# Fitting a helical minibinder to an AraC-type domain

How do you bind a surface where oily side chains lie right beside charged and polar ones? Covering the oily groups releases water, but a buried polar group needs a new partner. That was the problem posed by our target, an AraC-type arabinose-binding/dimerisation domain-containing protein from Actinomycetota.

Here is the target: MGFTNKSTAETQDFGLAVDRSADLDDITVNFVSIRETHSLKDALAGLPNGQCACPHWGYVLAGTLTVDYGDREESYGPGDAFYMTPGHVPTAEAGSEFVQFSPKDQLAATVAAIQAHMQQLQQA

And here is the starting binder, with three helices and 85 residues: SMARIIRRIRRLIRKIERVFTALVQTPRGDRRRTARLSRRFLRLARQLRRAIRALKRLDPNGPKVKKYEAIYRKQHSALFAYAFQ

Every structure and every change in binding I will describe was computed, not measured. I will compare each mutant with the best design up to that point, which I call the reference.

## Helix 2, the tail and the rim

The way I see it, S38L with F84Y was a large predicted loss for binding. On binder helix 2, Leu38 kept serine's contact with the target's Phe14 and added Gln12. In the binder's tail, Phe84 had nestled among the target's Val32, Ile34, Leu40, Pro90, Ala92 and Phe98. Tyrosine made hydrogen bonds to the target's His38 and, through its backbone, Gln100, but let go of Ile34, Pro90 and Ala92. A hydroxyl may suit that oily pocket poorly, though either swap could have been responsible.

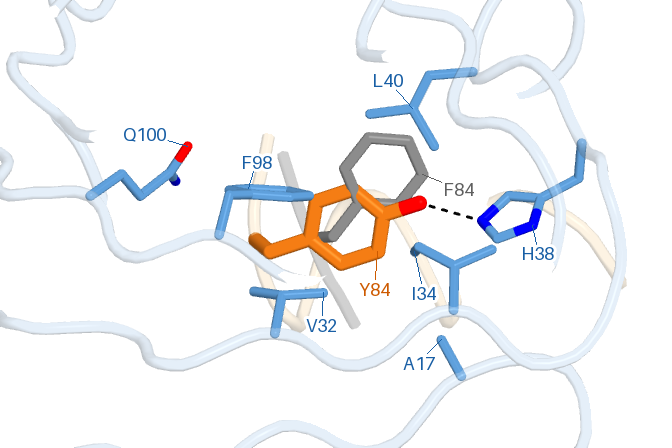
F84Y is shown with the old side chain gray, the new one orange, and target residues including Val32, His38 and Phe98 blue. The close-ups each come from a single predicted structure, whose polar contacts are dashed; some don't hold up in repeat predictions, and the text doesn't count them.

Honestly, the R10Y and K67Q mutant looked like a big step backward in the prediction. Position 10 on helix 1 had no lasting target contact with either side chain. On helix 3, Lys67 had rested against the target's Ala124, and glutamine gave that up. Binder residues Ile13, Arg28 and Arg31 also lost contacts, but these changes hardly explain so large a drop.

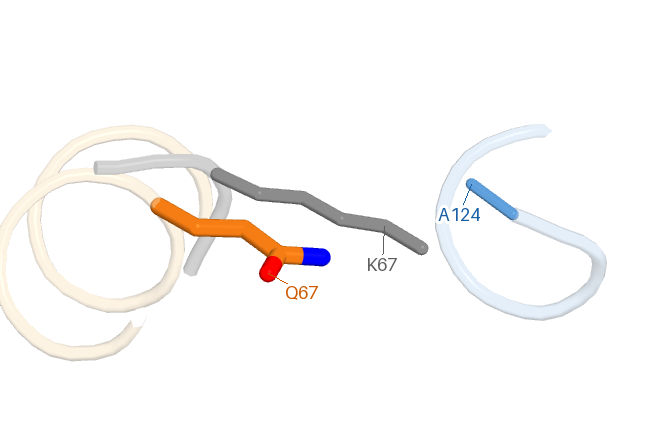
K67Q is shown beside the target's Ala124.

Next came A35R with S38Y, both on helix 2, and the predicted call was sharply reduced binding. Ala35 had grazed the target's Asp13, and Ser38 had met its Phe14. The mutant could not be placed reliably on the target, so crowding by the larger side chains is only my guess.

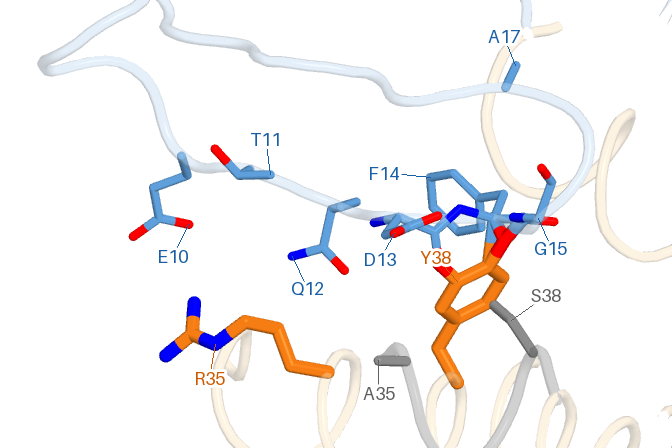
S38Y and A35R are shown with the target's Gln12, Asp13 and Phe14.

## Around the target's C-terminal helix

V24T, within the binding region of helix 1, had a neutral influence on predicted binding. Valine had touched the target's Val111 and Gln115. Threonine left Val111 but formed a hydrogen bond to Gln115, plausibly an even trade. The starting design remained the reference.

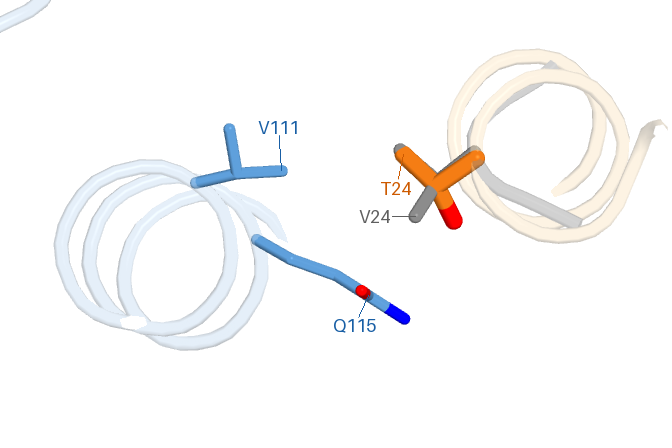
V24T is shown with the target's Val111 and Gln115.

Think of K74F, on helix 3, as a predicted upgrade to binding. Lysine had lain against the target's Asp42, His117 and Leu121. Phenylalanine left Asp42, kept the other two, and reached Ala43, Ile114 and Met118, while the binder's Ala78 lost touch with Met118. I infer that a ring filled this largely nonpolar hollow better than a flexible, charged chain did. This mutant became the reference.

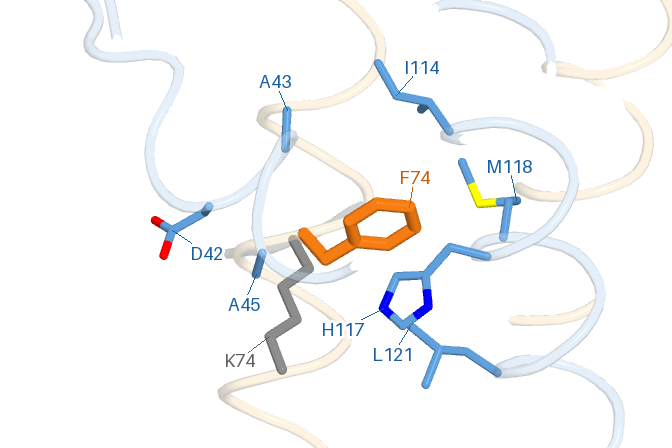
K74F is shown among the target's Asp42, Ala43, Ile114, His117, Met118 and Leu121.

The binder with E17R was expected to bind about as avidly as the reference. On helix 1, arginine retained glutamate's contacts with the target's Met118 and Gln119 but lost Gln122, while the binder's Thr21 gained a hydrogen bond to Gln119. The sign of the charge apparently mattered little here, and the swap was not kept.

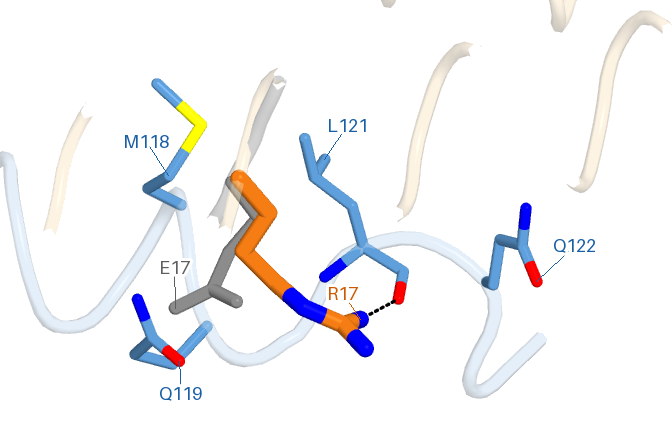
E17R is shown with the target's Met118, Gln119 and Gln122.

## The target's strands and the middle of helix 3

The way I see it, R31Y was a non-event for modelled binding. Arg31, on helix 2, had leaned on the target's Thr11, which tyrosine only brushed. That contact was probably worth little, and the reference stood.

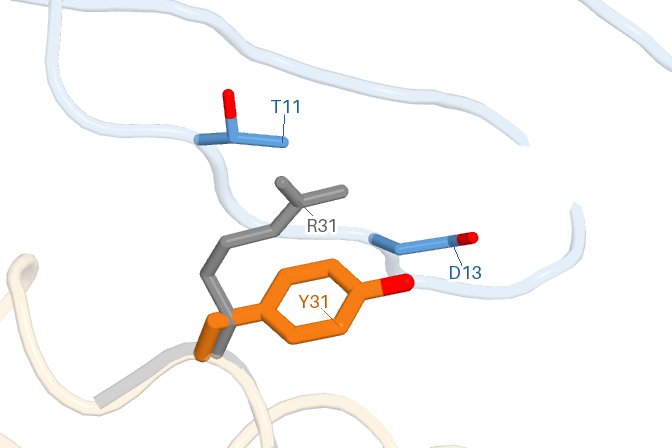
R31Y is shown near the target's Thr11 and Asp13.

Honestly, the Q75V mutant looked like a wash in the prediction. Gln75, on helix 3, had pressed against the target's Met118, whereas the shorter valine just skimmed Met118 and Leu121. New contacts elsewhere, including one from the binder's Phe41 to Met118, may have compensated. Glutamine stayed.

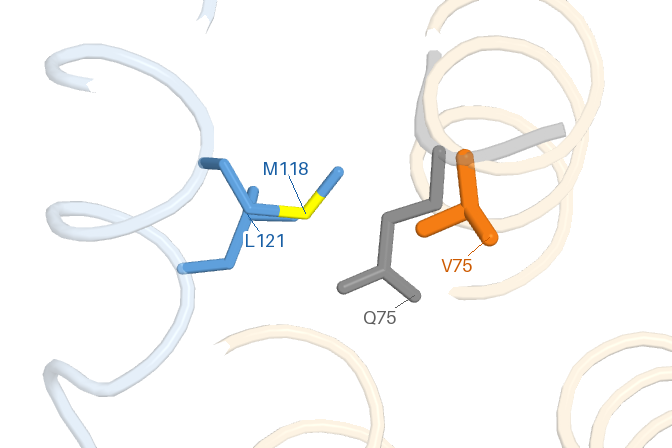
Q75V is shown with the target's Met118 and Leu121.

For R28F, in the loop after helix 1, the predicted call was reduced binding. Arginine had formed salt bridges with the target's Glu10 and Asp23 and a hydrogen bond with Ser21. Phenylalanine still lay against Glu10 and Gln12 but could make none of those polar bonds. This acidic patch seemed to favor a positively charged hydrogen-bond donor.

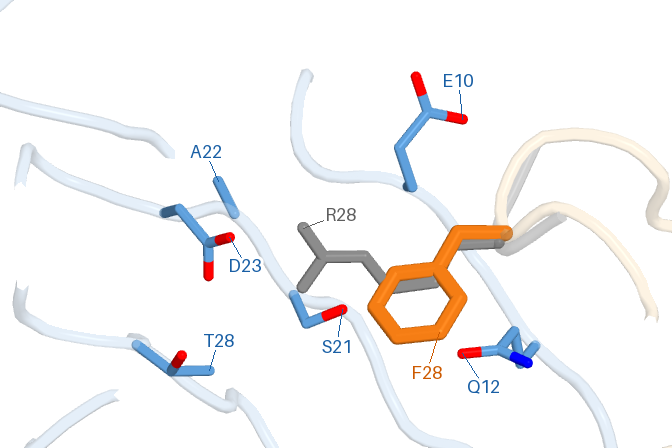
R28F is shown with the target's Glu10, Gln12, Ser21 and Asp23.

## The end of helix 3 and the tail

Q85I, at the very end of the binder, was predicted to favor binding. Glutamine had touched the target's Leu107 and Val111. Isoleucine settled instead among Leu40, Leu44, Cys52 and Thr110, and its backbone formed hydrogen bonds with the target's His56 and Gln100. A nonpolar side chain probably seated the tail where its backbone could also find partners. Q85I joined K74F in the reference.

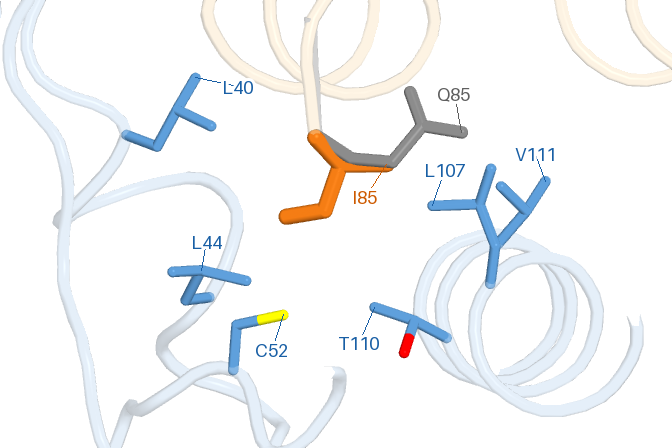
Q85I is shown among the target's Leu40, Leu44, Cys52, Leu107, Thr110 and Val111.

Think of A81I as a downgrade to predicted binding. Near the end of helix 3, alanine had sat against the target's Leu40. Isoleucine met the target's Ile114 instead, and the binder's Phe20 lost its own contact with that residue. Although other contacts appeared, the extra bulk may have disturbed an already close fit.

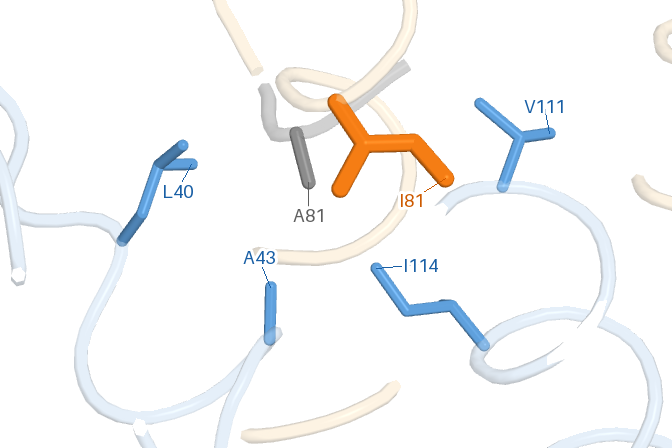
A81I is shown with the target's Leu40, Ala43, Val111 and Ile114.

The binder with F80E and I85W was expected to bind far less avidly than the reference. Glu80 stayed beside the target's Leu16 and His38 but lost phenylalanine's contact with Glu36, and the binder's Ser77 lost its hydrogen bond to His38. Trp85 kept the backbone hydrogen bonds but left the target's Cys52 and spread onto Leu107, Val111 and Ile114. Repulsion between the glutamates and an oversized tail residue are both plausible causes, and I cannot separate them.

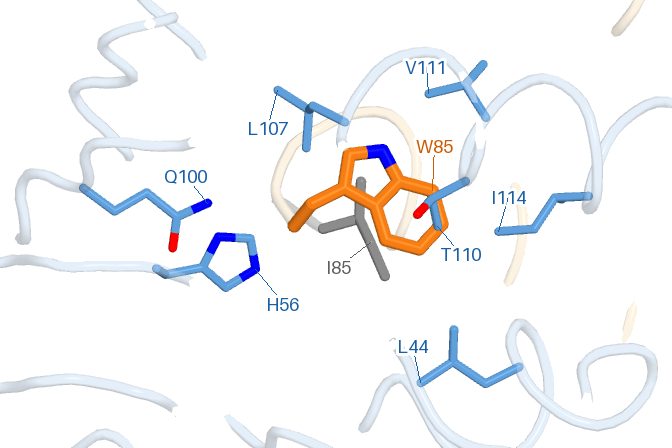
I85W is shown with the target's Leu44, His56, Gln100, Leu107, Val111 and Ile114.

## Helices 1 and 3 between the target's helix and its Phe14 loop

The way I see it, E17V with Y82L was a predicted gain for binding. Val17 kept glutamate's contacts with the target's Met118, Gln119 and Gln122 and added Leu121. Along helix 1, Arg10 and Arg14 now reached the target, and Thr21 formed a hydrogen bond to Gln119. On helix 3, Leu82 held on to the target's Phe14 but lost tyrosine's contact with Val111. Helix 1 may have settled more snugly, though neither swap can take the credit alone. Both entered the reference.

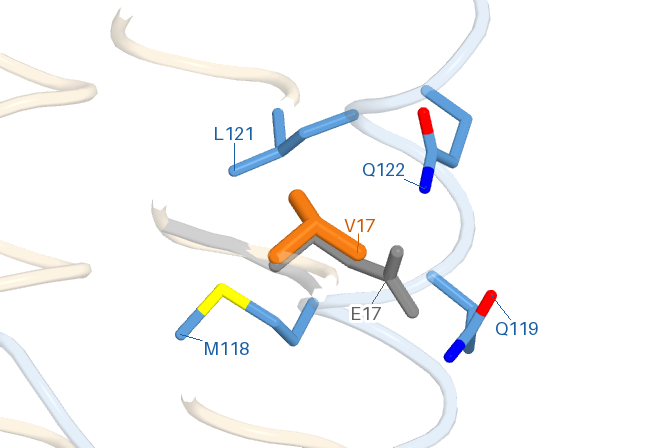
E17V is shown with the target's Met118, Gln119, Leu121 and Gln122.

Honestly, the G29S and Q75W mutant looked like a major step backward in modelled binding. Loop position 29 only grazed the target's Glu10, before and after. Trp75 kept the target's Met118 but lost Leu121, which glutamine touched in this reference, and the binder's Val17 lost Gln119 and Leu121. The large ring may have wedged the helices apart, or the loop may have needed glycine's flexibility.

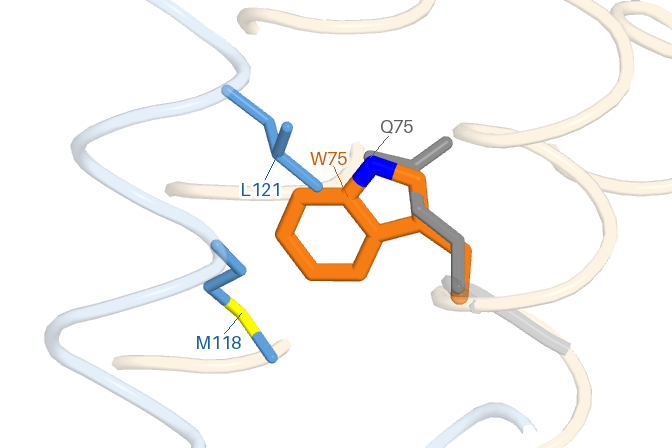
Q75W is shown beside the target's Met118 and Leu121.

Then came Q75M, and the predicted call was essentially unchanged binding. Methionine, similar to glutamine in size and flexibility, touched the same target residues, Met118 and Leu121. As with valine, the amide seemed dispensable, but replacing it brought no clear benefit, so the reference stood.

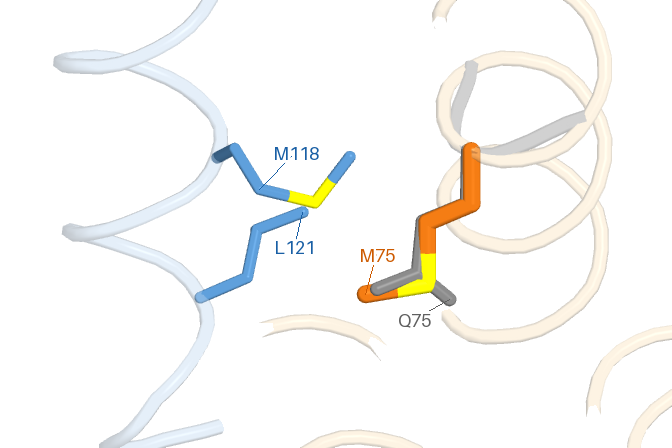
Q75M is shown with the target's Met118 and Leu121.

R14A, within the binding region of helix 1, had a neutral influence on computed binding. Alanine gave up arginine's contact with the target's Gln122, and the binder's Val17 slipped off Leu121. Neither contact appeared essential, and the swap was not carried forward.

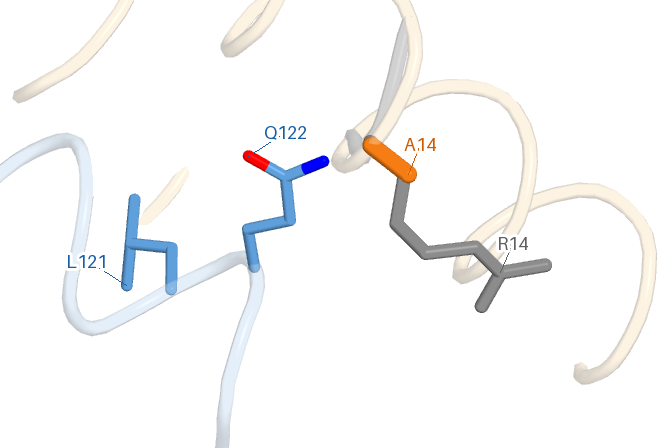
R14A is shown near the target's Leu121 and Gln122.

Think of L79A with A83K, both on helix 3, as a predicted downgrade. Leu79 had rested on the target's Phe14, which alanine scarcely reached. Lys83 stayed on Phe14, exchanged the target's Ala17 for Asp19, and formed a hydrogen bond to Gln12. The binder's Ile85 also shifted away from Leu44 and Cys52 toward Leu40. Thinner cover on Phe14 or the shifted tail may have outweighed the new polar contacts, but neither swap was tried alone.

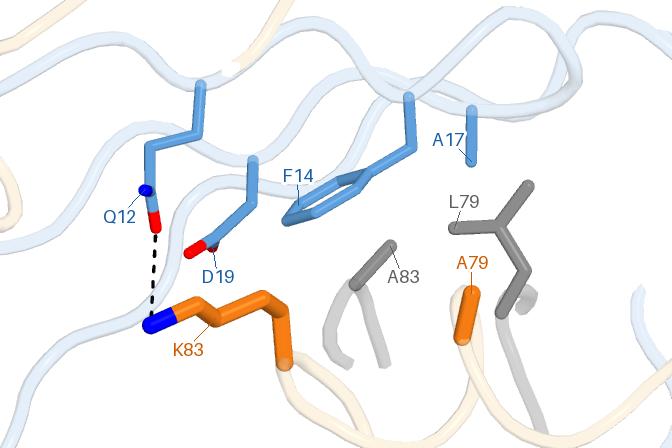
A83K and L79A are shown with the target's Gln12, Phe14, Ala17 and Asp19.

## The whole interface

The best design of the series carried E17V, K74F, Y82L and Q85I. It ranked far above the start in predicted binding, with a confidently modelled interface.

Here is its sequence: SMARIIRRIRRLIRKIVRVFTALVQTPRGDRRRTARLSRRFLRLARQLRRAIRALKRLDPNGPKVKKYEAIYRFQHSALFALAFI

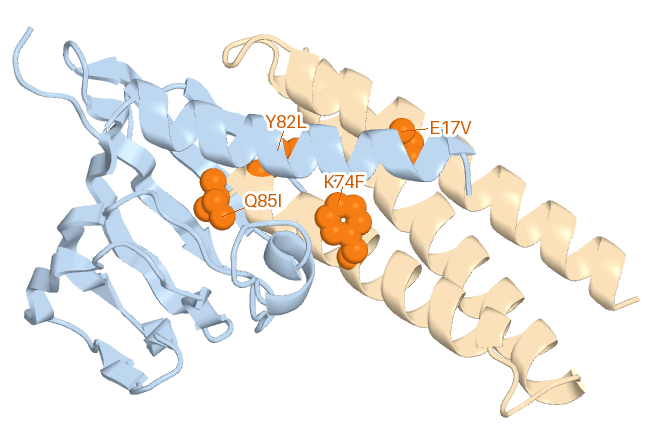
The whole final complex is shown with the target pale blue, the binder pale orange, and the side chains that differ from the start as orange spheres.

So what did this target want? The predictions favored nonpolar anchors on helix 3 and the tail: an aromatic ring at binder position 74 against the target's C-terminal helix, and isoleucine at 85 beside its Leu44 and Cys52. The best design also retained Phe80 and the pocket-filling Phe84, though these were only ever changed alongside another residue. Val17 and Leu82 were favored as a pair. At the target's acidic patch, the preference was for the binder's Arg28, with its salt bridging and hydrogen bonding.

The predictions argued against replacing that arginine with a nonpolar ring, or enlarging Ala81 to isoleucine. With less certainty, because the swaps came in pairs, they discouraged bulk at binder position 38, tryptophan at 75 or 85, an acid at 80, a hydroxyl at 84, and trimming Leu79 while putting lysine at 83. Positions 14, 24, 31 and 75 tolerated the single swaps tried. Overall, the predictions favored nonpolar side chains sized to each hollow, with charge kept where the target offered it a network of partners.